A methionine in a loop of the target, a bacterial ChrR-like cupin domain-containing protein, lay among four side chains of the starting nanobody. Nearby target loops offered prolines, tyrosines and a few charged residues. All structures and binding outcomes here were computed predictions, and none was measured in an experiment.

Target sequence: MKEGWFVGDFEPTAYRTPAAEVCFKHHAKGEAWATHYHAMATEINLVVRGTMRANGQEFREGDIFVVDPGEVIAPEFLSDCELVVVKVPSLPGDKYPA

Starting nanobody: EVQLVESGGGLVQPGGSLRLSCAASGVTFSDYGMGWFRQAPGKGREFVATHLDLFGIGRTNYADSVKGRFTISRDNAGNSVYLQMNSLRAEDTAVYYCLFARLTPLPPGEERFYWGQGTQVTVSS

Numbering is sequential along each chain, not by an antibody scheme. The methionine was target Met40, surrounded by binder Thr50, Leu52, Leu99 and Ala101. The starting design served as the current lead until a variant was predicted to bind better, and only such variants passed their edits on.

## Variant 1

The G35I/T50Y/P105M mutant was predicted to bind far less avidly than the current lead. Binder Gly35 in CDR1 had grazed target Met40, Thr50 in CDR2 had rested against it, and Pro105 in CDR3 had met target Pro18. The variant could not be placed reliably. Two larger side chains may have crowded the methionine.

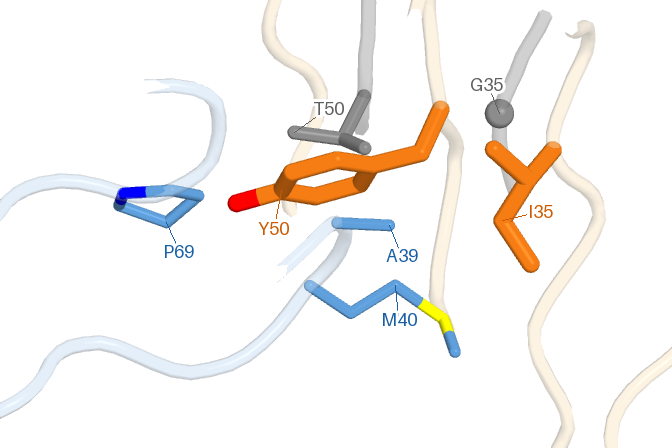
T50Y and G35I near target Ala39, Met40 and Pro69, with old side chains gray, new ones orange and target residues blue. Dashes in these pictures mark polar contacts in a single prediction; the discussion ignores those that don't recur across predictions.

## Variant 2

The binder bearing M34L/P105V/R112W was expected to engage the target less tightly than the current lead. Binder Arg112 had formed a salt bridge with target Asp9, hydrogen-bonded to its backbone and lain against target Leu91 and Pro92. Tryptophan cannot supply that charge, though with three edits and an uncertain complex, the cause remained open.

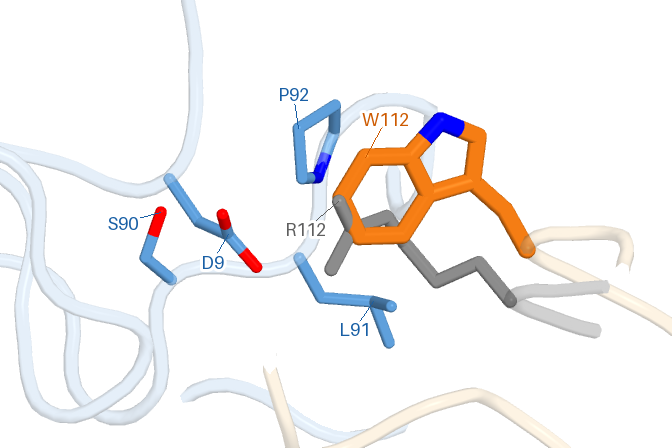
R112W beside target Asp9, Leu91 and Pro92.

## Variant 3

With G33A/F55R/R112N, predicted binding suffered greatly. Binder Gly33 and Phe55 had only brushed target Met40 and Ala19, respectively. No dependable arrangement emerged, but a short, neutral asparagine was unlikely to replace the arginine's pairing with target Asp9.

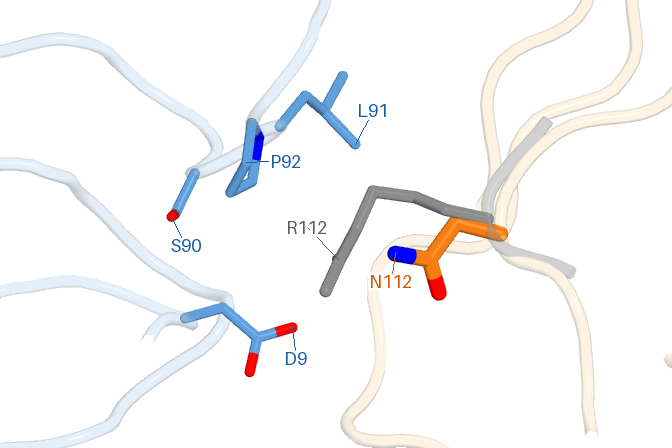
R112N, overlaid on the earlier design's pose, near target Asp9, Leu91 and Pro92.

## Variant 4

The G35F/L54T/P105V mutant was computed to bind much less avidly than the current lead. Binder Leu54 and Pro105 had leaned on target Pro89 and Pro18, respectively, and the new contacts were unresolved. An aromatic ring replacing glycine beside target Met40 may have been too bulky.

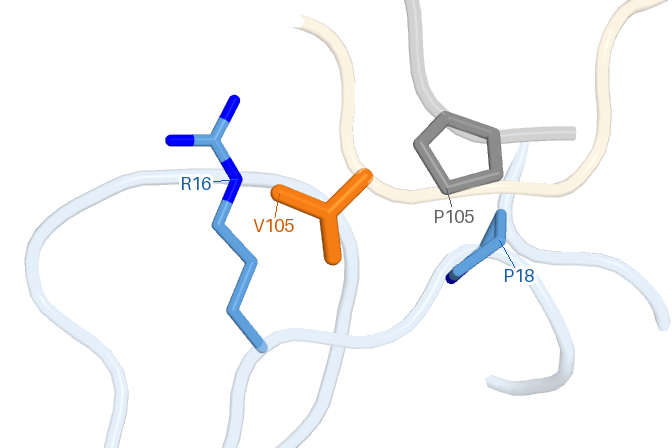
P105V beside target Arg16 and Pro18.

## Variant 5

The binder bearing G35L/L52V/F113M was predicted to engage far less tightly than the current lead. Two edits reshaped the surface facing target Met40, while the third removed a ring that had covered target Pro92, Gly93 and Asp94. Either change could have spoiled the fit, and no trustworthy complex was available to distinguish them.

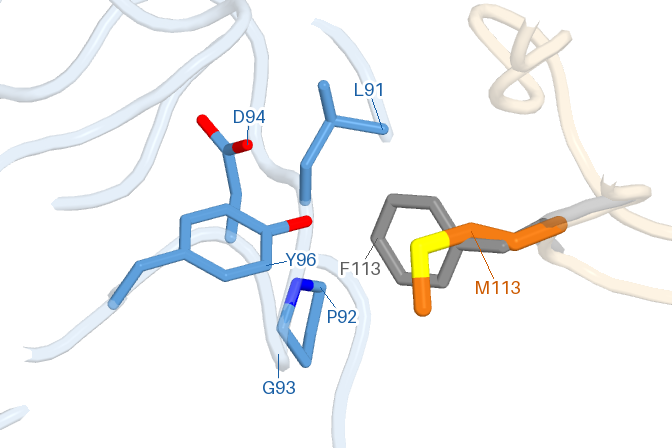
F113M, superimposed on the earlier design's pose, near target Pro92, Gly93 and Asp94.

## Variant 6

With L54V alone, modelled binding suffered. Binder Leu54 in CDR2 had made nonpolar contact with target Pro89. Valine is also hydrophobic but shorter, so it may have failed to reach the proline ring, although its position was uncertain.

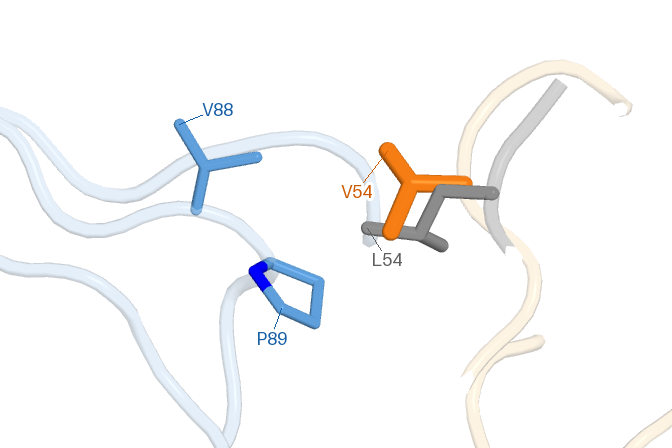
L54V beside target Val88 and Pro89.

## Variant 7

The L54T mutant was expected to bind less avidly than the current lead. Threonine resembles valine in shape but carries a hydroxyl, and this variant also lacked a reliable placement. Together, the two single edits suggested that leucine's reach toward target Pro89 suited the site better than a short, beta-branched side chain.

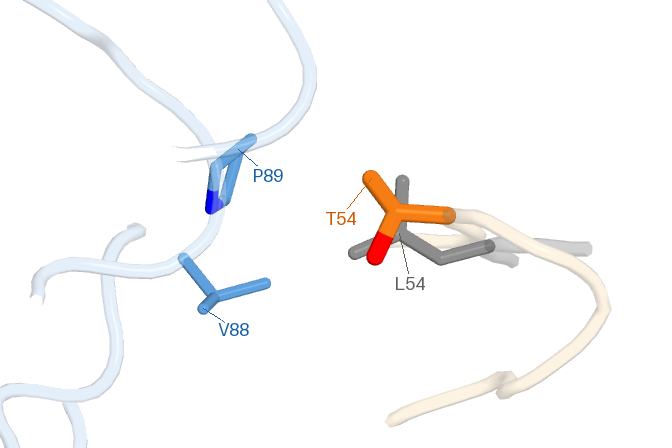
L54T beside target Val88 and Pro89.

## Variant 8

The binder bearing M34I/L99Y/A101V was computed to engage less tightly than the current lead. Binder Leu99 and Ala101 had both touched target Met40, with the alanine also meeting target Leu91. Enlarging both may have overfilled this space, but the structure was too uncertain to show it.

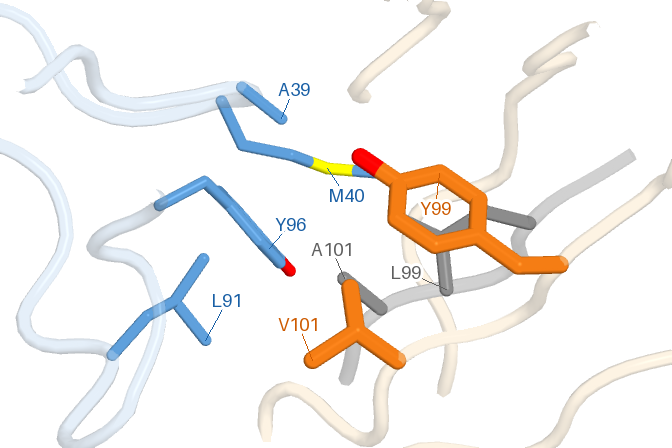
L99Y and A101V near target Ala39, Met40, Leu91 and Tyr96.

## Variant 9

With T50D/L52I/R112T, predicted binding fell sharply. The edits put a carboxylate where binder Thr50 had met nonpolar target Met40, and removed the positive partner of target Asp9. Both were plausible costs, though no clear binding geometry emerged.

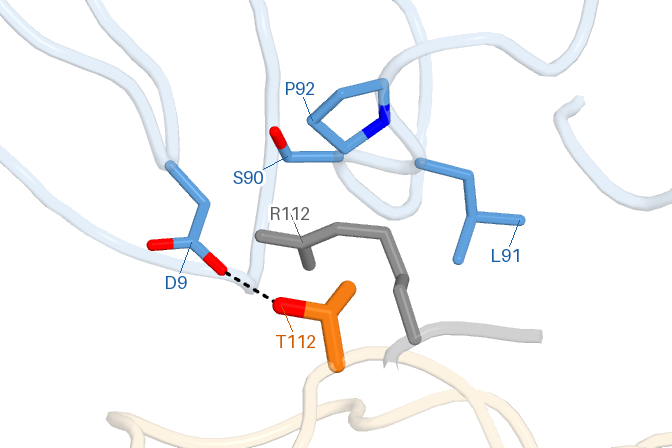
R112T beside target Asp9, Leu91 and Pro92.

## Variant 10

The D53S/L103V/P105L mutant was predicted to bind more avidly, and it became the current lead. Whereas binder Pro105 had met only target Pro18, Leu105 spread across target Asp9, Arg16, Thr17 and Pro18. Binder Val103 settled against target Pro89 and Leu91, which the leucine had merely skimmed. Position 53 made no lasting contact before or after.

The backbone of binder Leu106 also gained hydrogen bonds to target Asp9 and Arg16, while binder Leu52 left target Met40. Replacing the rigid proline may have let CDR3 lie closer to the target, but no edit was tested alone.

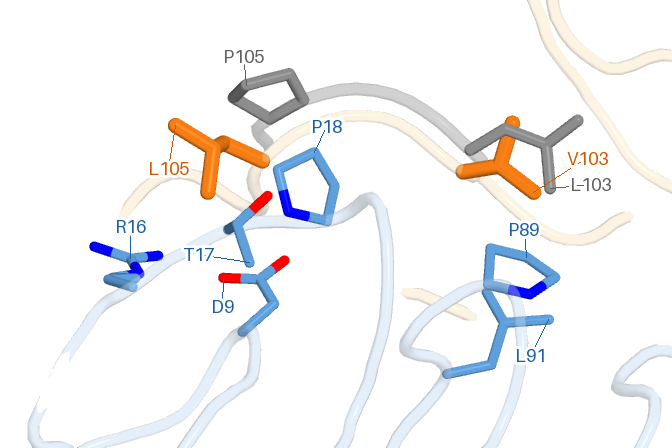
P105L and L103V near target Asp9, Arg16, Thr17, Pro18, Pro89 and Leu91.

## Variant 11

The binder bearing G33A/A101Y/R112L was expected to engage far less tightly than the current lead. Tyrosine added bulk where binder Ala101 had fitted against target Met40, and leucine could not keep the salt bridge to target Asp9. Without a credible complex, crowding and charge loss both remained possible explanations.

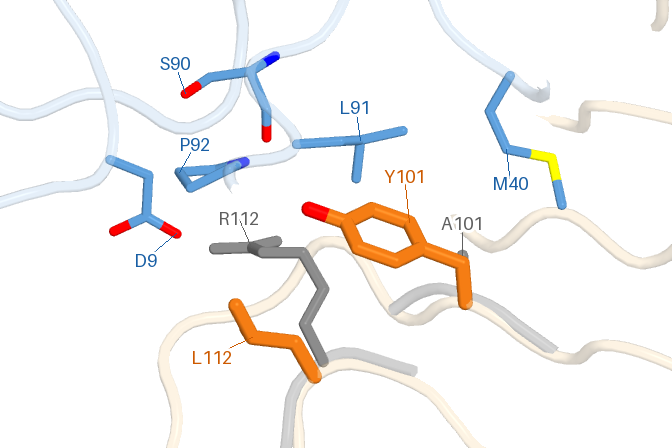
R112L and A101Y, overlaid on the earlier design's pose, near target Asp9, Met40 and Leu91.

## Variant 12

With R59K, computed binding was essentially unaffected. Binder Arg59 had made no consistent contact, whereas Lys59 hydrogen-bonded to target Thr42. Such a bond may gain little when water can satisfy the same groups. The edit was not kept.

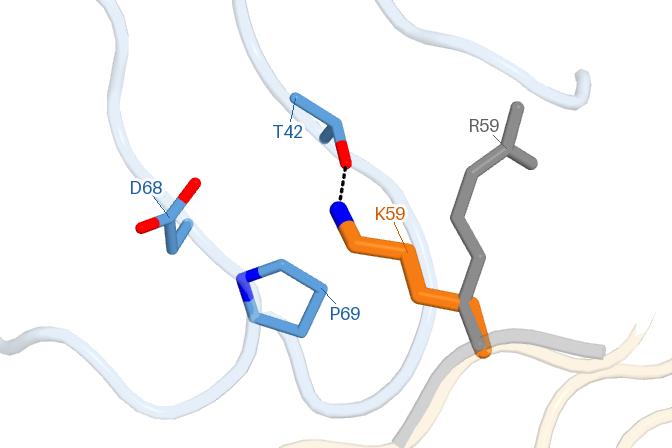
R59K near target Thr42, Asp68 and Pro69.

## Variant 13

The G35V mutant was predicted to bind more avidly than the current lead, which it replaced. Binder Gly35 had scarcely reached target Met40, whereas Val35 pressed against both it and target Ala39. The neighbors shifted too: binder Phe113 gained contact with target Met40, binder Thr50 and Leu99 lost theirs, and binder Phe37 left target Ala39.

Valine probably filled a small nonpolar gap. Isoleucine, leucine and phenylalanine may have been too large for it, although each had come with other edits on an earlier lead.

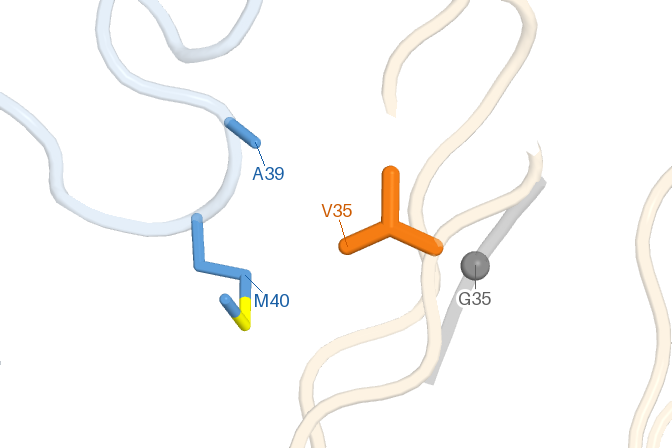
G35V beside target Ala39 and Met40.

## Variant 14

The binder bearing T104K/R112K/F113V was modelled as engaging less tightly than the current lead. Binder Lys112 kept the salt bridge to target Asp9 but lost arginine's contacts with target Leu91 and Pro92. Binder Phe113 had spanned target Met40, Pro92, Gly93 and Asp94, while Val113 held no stable contact. Position 104 stayed marginal.

The backbone hydrogen bonds of binder Leu106 also disappeared, and new contacts from binder Leu52, Leu99 and Val103 apparently did not compensate. Keeping the charge alone seemed insufficient once the surrounding fit was lost.

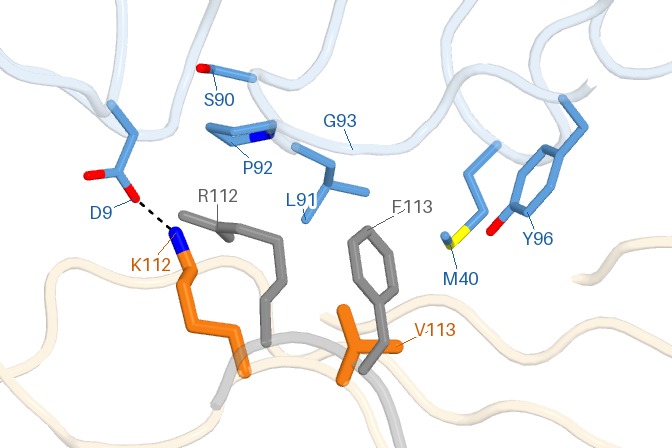
F113V and R112K near target Asp9, Met40, Leu91, Pro92 and Gly93.

## Variant 15

With V35Y/L105M/R112S, predicted binding suffered severely. All three edits replaced engaged residues: binder Val35 at target Ala39 and Met40, binder Leu105 around target Pro18, and binder Arg112 at target Asp9. Their successors could not be located with confidence, but an oversized tyrosine and a missing charge were consistent with earlier results.

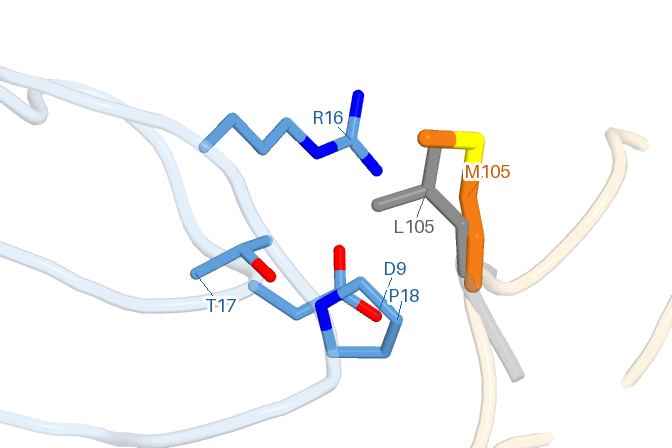
L105M, superimposed on the earlier design's pose, near target Asp9, Arg16, Thr17 and Pro18.

## Variant 16

The T50V/G58V/R102G mutant was expected to bind more avidly than the current lead, and its edits were kept. Binder Thr50 had touched target Ala39 and hydrogen-bonded to its backbone. Val50, with a methyl in place of the hydroxyl, instead nestled against target Met40 and Pro69. Position 58 still had no steady partner, and position 102 still only grazed target Leu91.

Binder Phe37 regained target Ala39, binder Leu52 reached target Pro89, and binder Asn61 traded its packing against target Pro69 for a hydrogen bond to that residue's backbone. A better nonpolar match at position 50 was plausible, but the glycine edits may also have altered the loops.

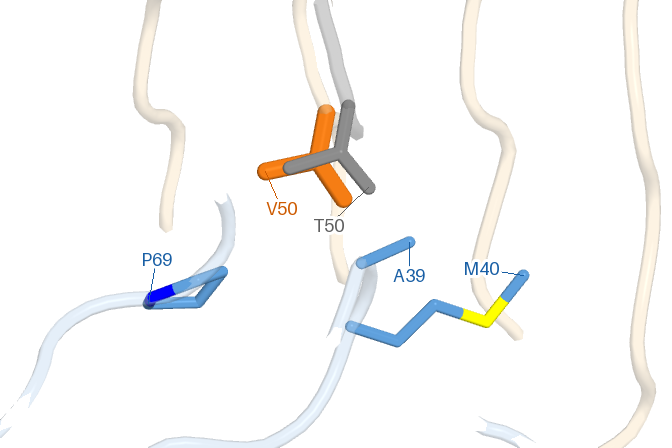
T50V beside target Ala39, Met40 and Pro69.

## The resulting design

The overall best was variant 16, carrying G35V/T50V/D53S/G58V/R102G/L103V/P105L. It was predicted to bind far better than the start, with moderate confidence in its interface.

Final sequence: EVQLVESGGGLVQPGGSLRLSCAASGVTFSDYGMVWFRQAPGKGREFVAVHLSLFGIVRTNYADSVKGRFTISRDNAGNSVYLQMNSLRAEDTAVYYCLFAGVTLLPPGEERFYWGQGTQVTVSS

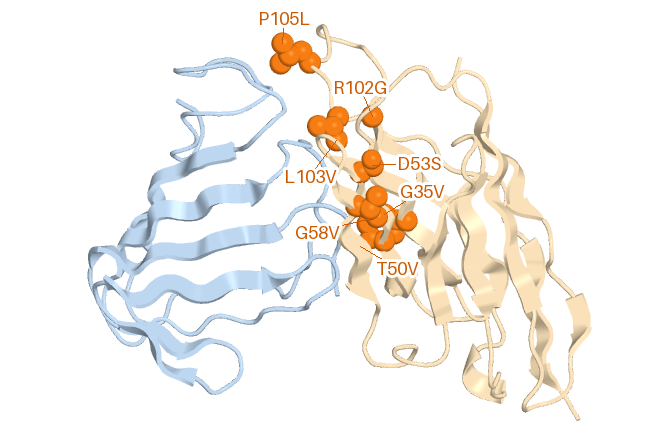
The whole final complex, with the target pale blue, the binder pale orange and side chains that differ from the start as orange spheres.

The predictions favored a close-fitting nonpolar surface around target Met40, made from binder Val35, Val50, Leu99 and Ala101. Beside it, the unedited framework residues Phe37 and Phe47 of the binder met target Tyr37 and Ala39. Aliphatic side chains also suited the target's prolines, with binder Leu52, Leu54 and Val103 at target Pro89, and binder Leu105 at target Pro18, next to the backbone hydrogen bonds of binder Leu106. The best designs retained binder Arg112, for both charge and shape, and the ring of Phe113 over target residues 91 to 94.

The predictions disfavored shortening binder Leu54. Less certainly, because those edits came in groups, they disfavored bulky or charged replacements around target Met40 and any loss of binder Arg112 or Phe113.